# Side-chain changes in a minibinder against a DUF4911 protein

The starting design is a helical minibinder of 94 residues that rests its first, fourth and fifth helices against the target, a DUF4911 domain-containing protein from Desulfonatronovibrionaceae.

Target sequence: MSFTPLFSRRVYVELERKDIALFKFLLESMDNLAYMSVVDKYRAVVQLVYAPGSEDDLDNFLAAAGREINLKVVYRGALKNEKNF

Starting design: SRAAIRELAALIRRVIRREGPRYREVFVRHGGDPREFDALADRLLDNPEEILAGGDREPLRQLGLIAALDLGEPDAEPLADAFVDQVLARVARN

Modelled complex:
Amino acid sequence: MSFTPLFSRRVYVELERKDIALFKFLLESMDNLAYMSVVDKYRAVVQLVYAPGSEDDLDNFLAAAGREINLKVVYRGALKNEKNF
Amino acid sequence: SRAAIRELAALIRRVIRREGPRYREVFVRHGGDPREFDALADRLLDNPEEILAGGDREPLRQLGLIAALDLGEPDAEPLADAFVDQVLARVARN
């Protein structure tokens, strides 16, 4: 997946390390919901980058995944409109 | 259990259809034979239900390994093993 749009938003999710591959698999089964990267491998904190307007879908995904995987949202980045230079 | 197999099979098909080219690239980058990936992908698209119902760990382990390698994890083997265990545990639930 290529880089997300300029007005992307970020949520940071803490997992158990053993759950990273399953979480990635579950996320990738969704239609372009978010781009995942690992930002702290020792605590398994992952960054999910998503388009504005997808917040409800992302929240529903995280709630559903949270019933199977011990996960916690540790930060939600709400970015104001950014301007390209 | 049958419902879990159907759900997981659908997830596998969606991931392979959407991320197959990227997973192939990851597999080859880490020394894999692209023909082995193509055979794996064909099998996972054709009858993932049989793989899940039979508890066939090898194709599931390869899937988990590629996902972990795509994340840049240096110790991907234990993550792949955990992935298989979690998938098969879900198959076993009623």

Binder residues L11, I12, V15, L63 and F83 gather around F25 on a target helix. Binder L71 reaches target K24 and the strand residues M36 and V38. Salt bridges join binder D70, E73 and R90 to target K24, R17 and E68, respectively.

All structures and effects here come from a prediction model and its scoring of the interface, and none is confirmed by experiment. Each variant is made from, and compared with, the template, meaning the best design up to that point.

## D75Y

With D75Y, the binder is predicted to bind much worse. Neither aspartate nor tyrosine keeps hold of the target from this loop position. Elsewhere, binder L79 shifts from target R17 to K18, and binder R93 replaces R90 as the partner of target E68. These shifts do not clearly explain so large a loss.

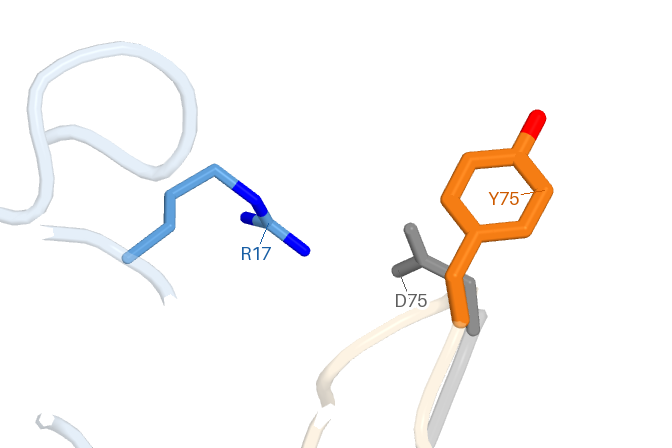
D75Y near target R17, with the old side chain in gray, the new one in orange and the target's residues in blue. Throughout, dashed lines are the polar contacts of just the one model drawn; the text goes by what most predictions agree on, which may be fewer bonds.

## Q86M

Predicted affinity is lower with Q86M, in helix 5. Methionine still lies against target L22 but cannot reproduce the glutamine's hydrogen bond to target D19. That missing bond is a plausible cause, although binder R14 also loses a hydrogen bond to the backbone of target S29.

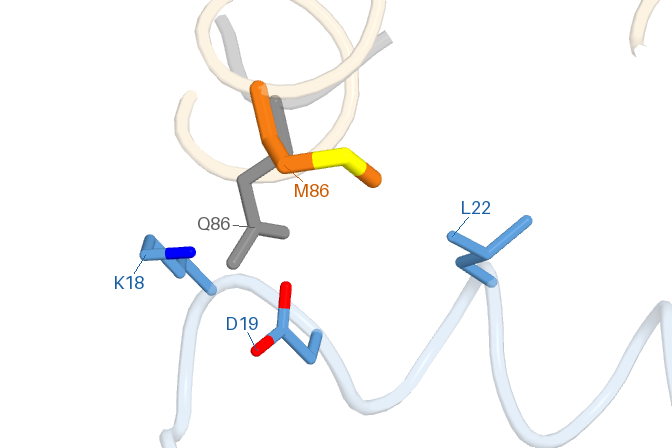
Q86M with target K18, D19 and L22, the old binder superimposed on the new pose.

## E19D and L71A

Combining E19D in helix 1 with L71A in helix 4 gives a large predicted loss. In the template, binder E19 sits against the like-charged target E28, and binder L71 touches target K24, M36 and V38. Both side chains become shorter, and the variant cannot be placed reliably on the target, so the blame cannot be divided.

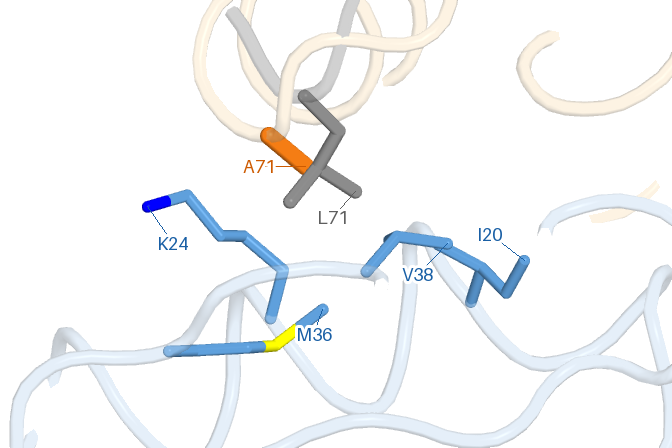
L71A with target I20, K24, M36 and V38.

## L63F and L71D

The helix 4 pair L63F and L71D is far inferior by the score. The original leucines meet target F25 and the patch around target M36 and V38, respectively, but the variant has no dependable binding arrangement. Burying a carboxylate against nonpolar groups is usually costly, though this variant alone does not separate the changes.

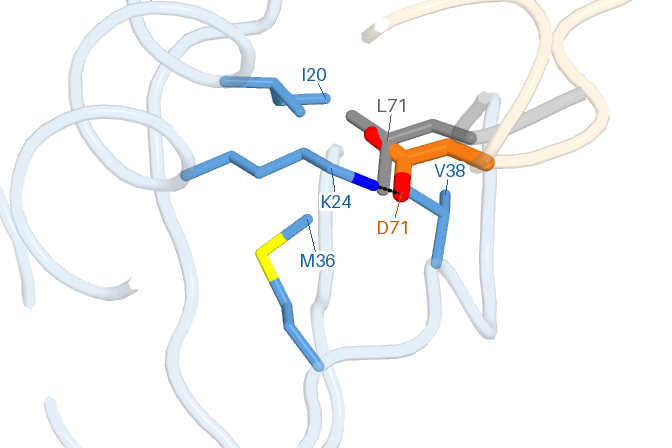
L71D with target I20, K24, M36 and V38.

## D75P

D75P is predicted to be damaging. Proline, like the aspartate, makes no lasting target contact. Binder E73 gains a contact with target K41, while binder L79 leaves target R17, as it does with D75Y. Both replacements may disturb the loop's shape, but direct contacts offer no explanation.

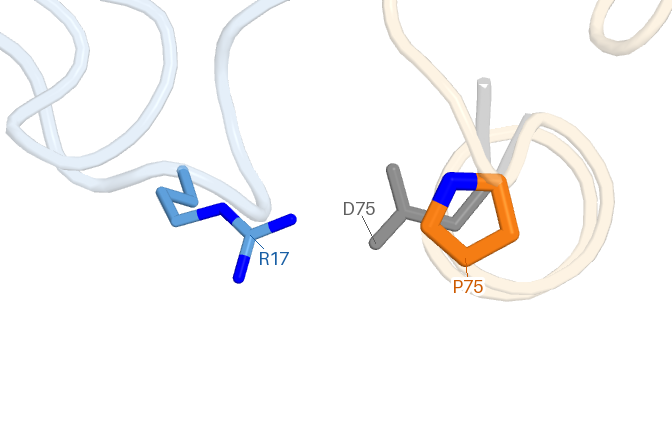
D75P near target R17.

## V15A

Predicted affinity is much lower with V15A, in helix 1. The valine fits against target F25, E28 and S29, whereas alanine only grazes them, and binder I12 also loses touch with F25. New contacts elsewhere, including a salt bridge from binder R18 to target D31, apparently cannot make up for the gap beside the aromatic ring.

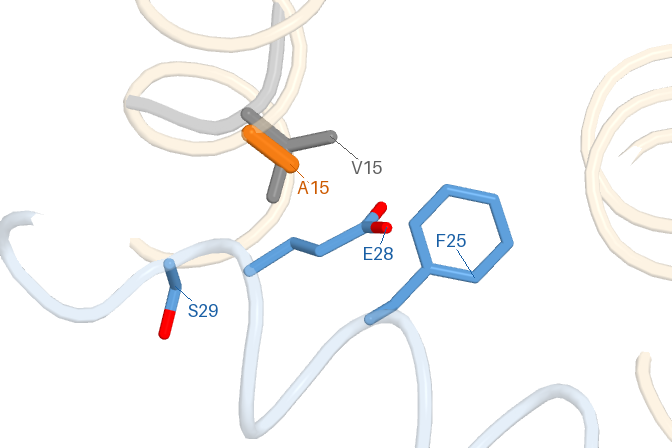
V15A with target F25, E28 and S29.

## L71F

L71F is predicted to bind much worse. The leucine's fit against target K24, M36 and V38 gives way to a complex too uncertain to interpret. Since phenylalanine is also hydrophobic, the likely problem is the size or shape of its rigid ring.

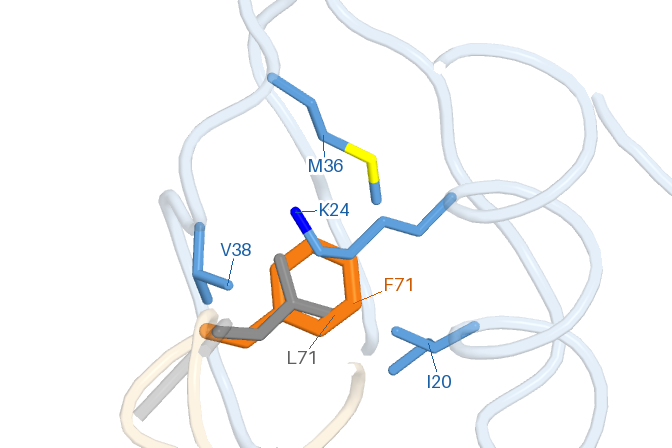
L71F with target I20, K24, M36 and V38.

## L71N

L71N brings a large predicted loss, and the binder again finds no reliable position. Asparagine resembles leucine in outline, but its polar amide would presumably be a poor partner for target M36, V38 and the hydrocarbon stem of K24.

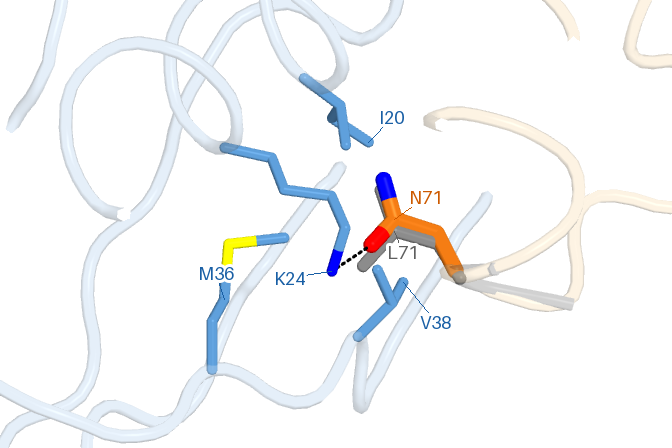
L71N with target I20, K24, M36 and V38.

## E19F and Y23V

Together, E19F and Y23V in helix 1 are inferior by the score. Binder F19 stays against target E28 and removes a close pairing of negative charges. Binder V23, however, loses both the tyrosine's packing and its hydrogen bond with E28. That loss may outweigh any relief of repulsion, but neither change is tested alone.

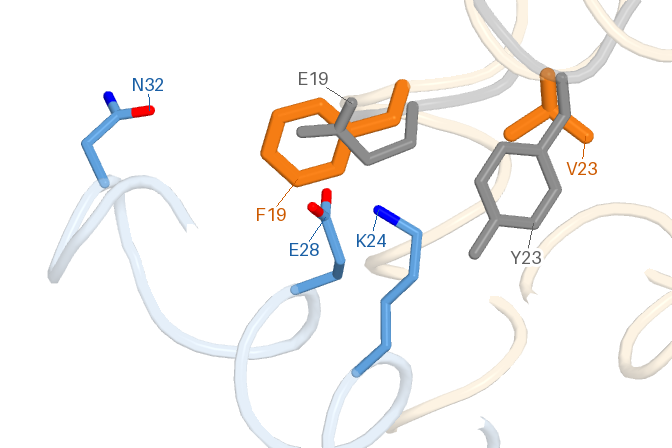
E19F and Y23V with target K24, E28 and N32.

## E7F

E7F, early in helix 1, is predicted to bind better and becomes the template. The glutamate has no consistent target partner, while phenylalanine reaches target L26 and E68, probably extending the hydrophobic contact area beyond target F25. Binder R18 also gains a salt bridge to target D31, although binder I12 loses F25 and binder R14 loses its hydrogen bond to target S29.

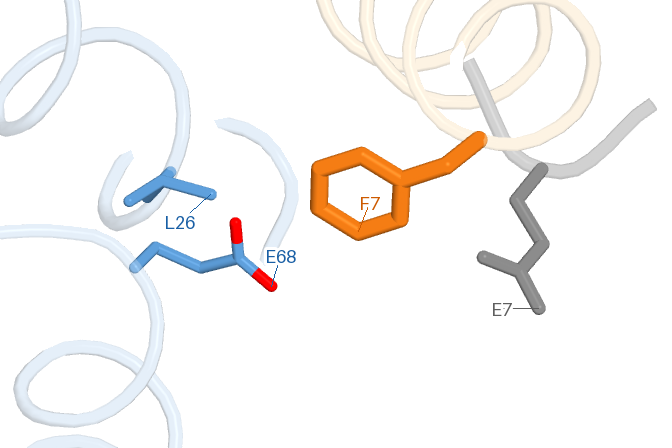
E7F with target L26 and E68.

## L63F

L63F is predicted to be tolerated, with essentially no change, and the template keeps its leucine. Either side chain rests against target F25, and the ring seems to add little. The result suggests that L71D is the harmful member of the earlier pair, although the template now differs by E7F.

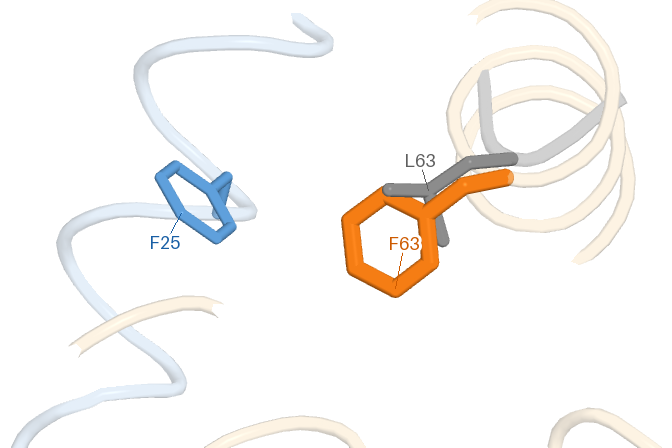
L63F with target F25.

## L71M

With L71M, predicted affinity is lower. Methionine retains target K24 and picks up I20, but gives up M36 and V38. The flexible chain appears to settle toward the target helix at the expense of the strand contacts.

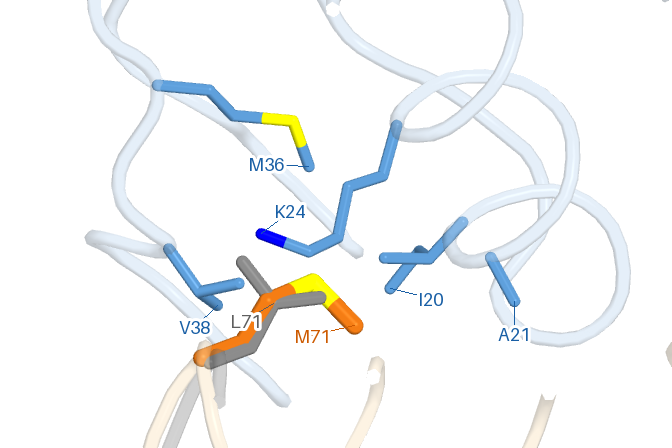
L71M with target I20, A21, K24, M36 and V38.

## L71I

L71I is far inferior by the score. Isoleucine touches target K24, M36 and V38 just as leucine does, so the contacts do not account for the result. Branching closer to the backbone may fit the site, or the binder's helix, less comfortably.

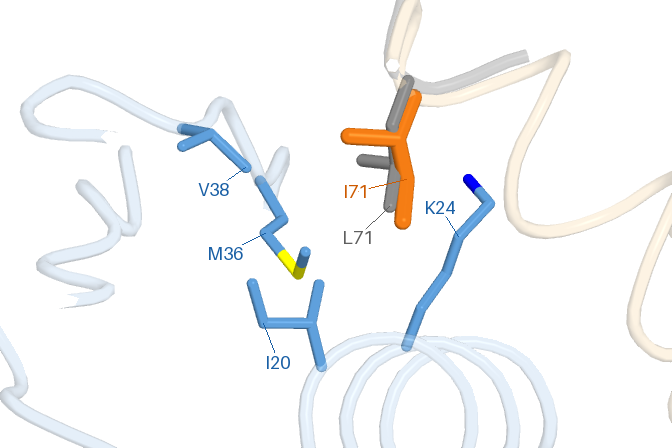
L71I with target I20, K24, M36 and V38.

## E73M

The loop change E73M yields a predicted gain and joins E7F in the template. It trades a salt bridge with target R17 for packing against target I20, V38 and K41. Binder L71 now also reaches I20, and the backbone of binder G72 forms a hydrogen bond with K41. Covering this largely nonpolar patch seems to be worth more than the charge pair.

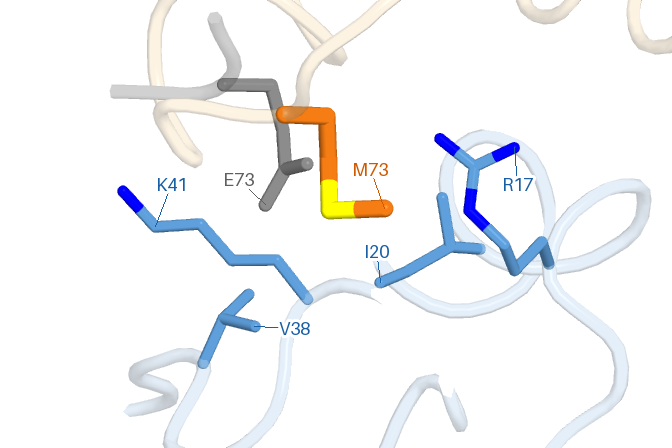
E73M with target R17, I20, V38 and K41.

## L71W

L71W is predicted to be highly damaging. Tryptophan keeps the leucine's partners, target I20, K24, M36 and V38, and adds V46. Across the interface, binder R18 loses its hydrogen bond to the backbone of target S29. The bulky ring may unsettle the binder's seating despite reaching more of the target.

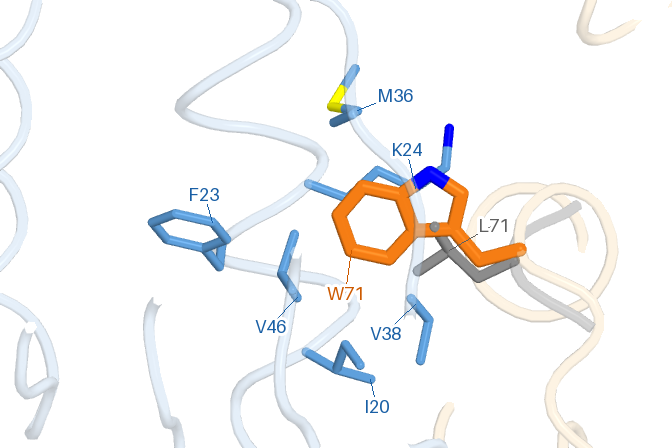
L71W with target I20, F23, K24, M36, V38 and V46.

## A68L and F83L

The variant with A68L in helix 4 and F83L in helix 5 is superior by the score, and both changes enter the template. Binder L68 reaches target A21, which the alanine does not steadily touch, while binder L83 preserves the phenylalanine's contacts with target A21, L22 and F25. Binder D75 gains a salt bridge to target R17, though binder V15 loses target E28 and S29. Redistributing bulk around the small A21 may improve the fit, but neither change can be credited alone.

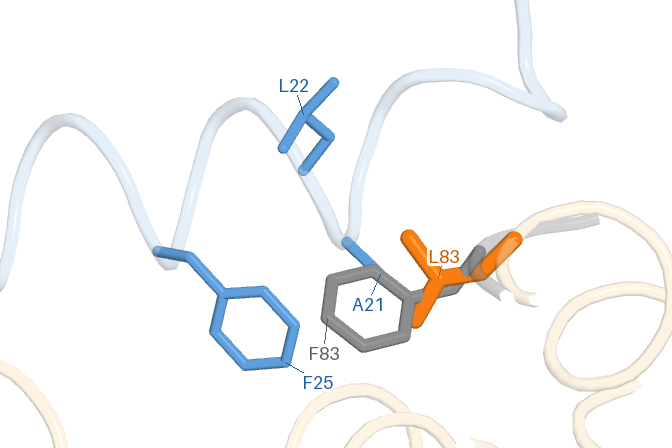
F83L with target A21, L22 and F25.

## L71G

Predicted affinity falls sharply with L71G. Glycine loses target M36 and only brushes K24 and V38, while nearby binder P74 loses its backbone hydrogen bond to target R17 and its contact with target Y42. Removing the side chain probably leaves a cavity and may loosen the adjoining loop.

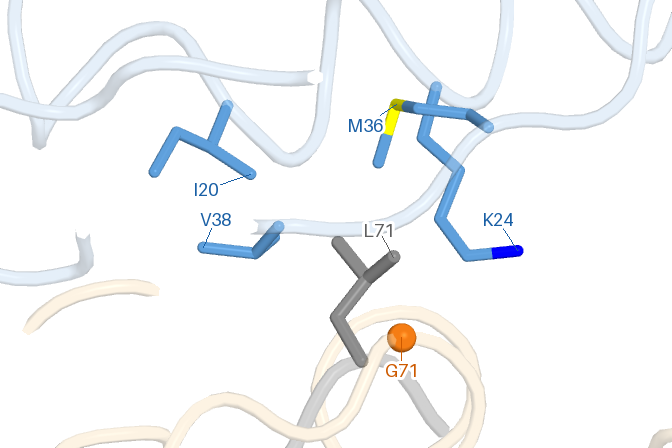
L71G with target I20, K24, M36 and V38.

## G72W

G72W leaves predicted affinity about the same and is not carried forward. Both residues make a hydrogen bond to target K41 through the loop backbone. The indole finds no target partner of its own, which fits the neutral outcome.

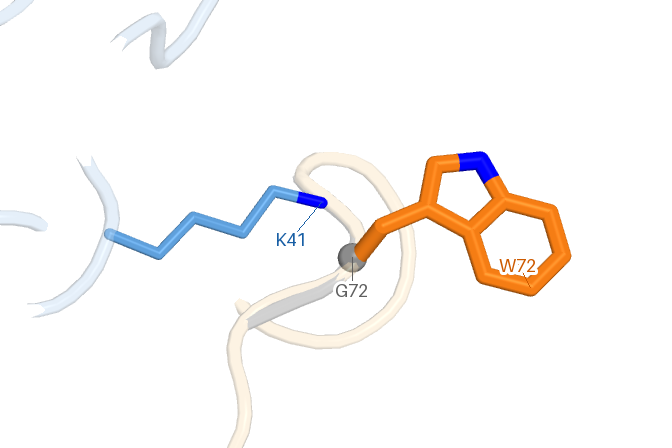
G72W with target K41.

## The resulting design and what the target wants

The best design carries E7F, A68L, E73M and F83L. It is predicted to bind far better than the starting design, and its interface is modelled with confidence.

Final design: SRAAIRFLAALIRRVIRREGPRYREVFVRHGGDPREFDALADRLLDNPEEILAGGDREPLRQLGLIALLDLGMPDAEPLADALVDQVLARVARN

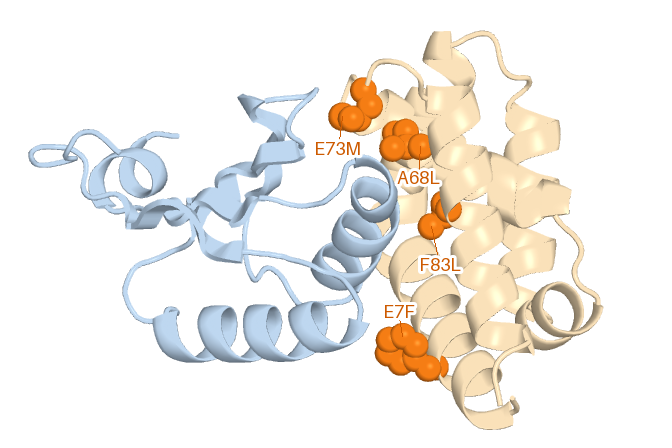
The whole final complex, with the target in pale blue, the binder in pale orange and the side chains that differ from the start as orange spheres.

The predictions favor well-fitted hydrophobic side chains over two neighboring parts of the target. On the helix bearing target A21, L22, F25 and L26, they favor phenylalanine at binder position 7, valine over alanine at 15, and leucines together at 68 and 83. Binder position 63 accepts leucine or phenylalanine. On the patch formed by target I20, K24, M36 and V38, they favor methionine over glutamate at binder position 73 and, most consistently, leucine at 71. Smaller, polar, aromatic and even similar aliphatic replacements for that leucine are best avoided.

Around these patches, the predictions favor keeping binder Q86 as a hydrogen-bond partner for target D19 and binder D75 in the loop, where tyrosine and proline both fare worse. Less certainly, they favor keeping binder Y23 against target E28. Extra bulk that finds no target surface, as at binder position 72, brings no predicted gain.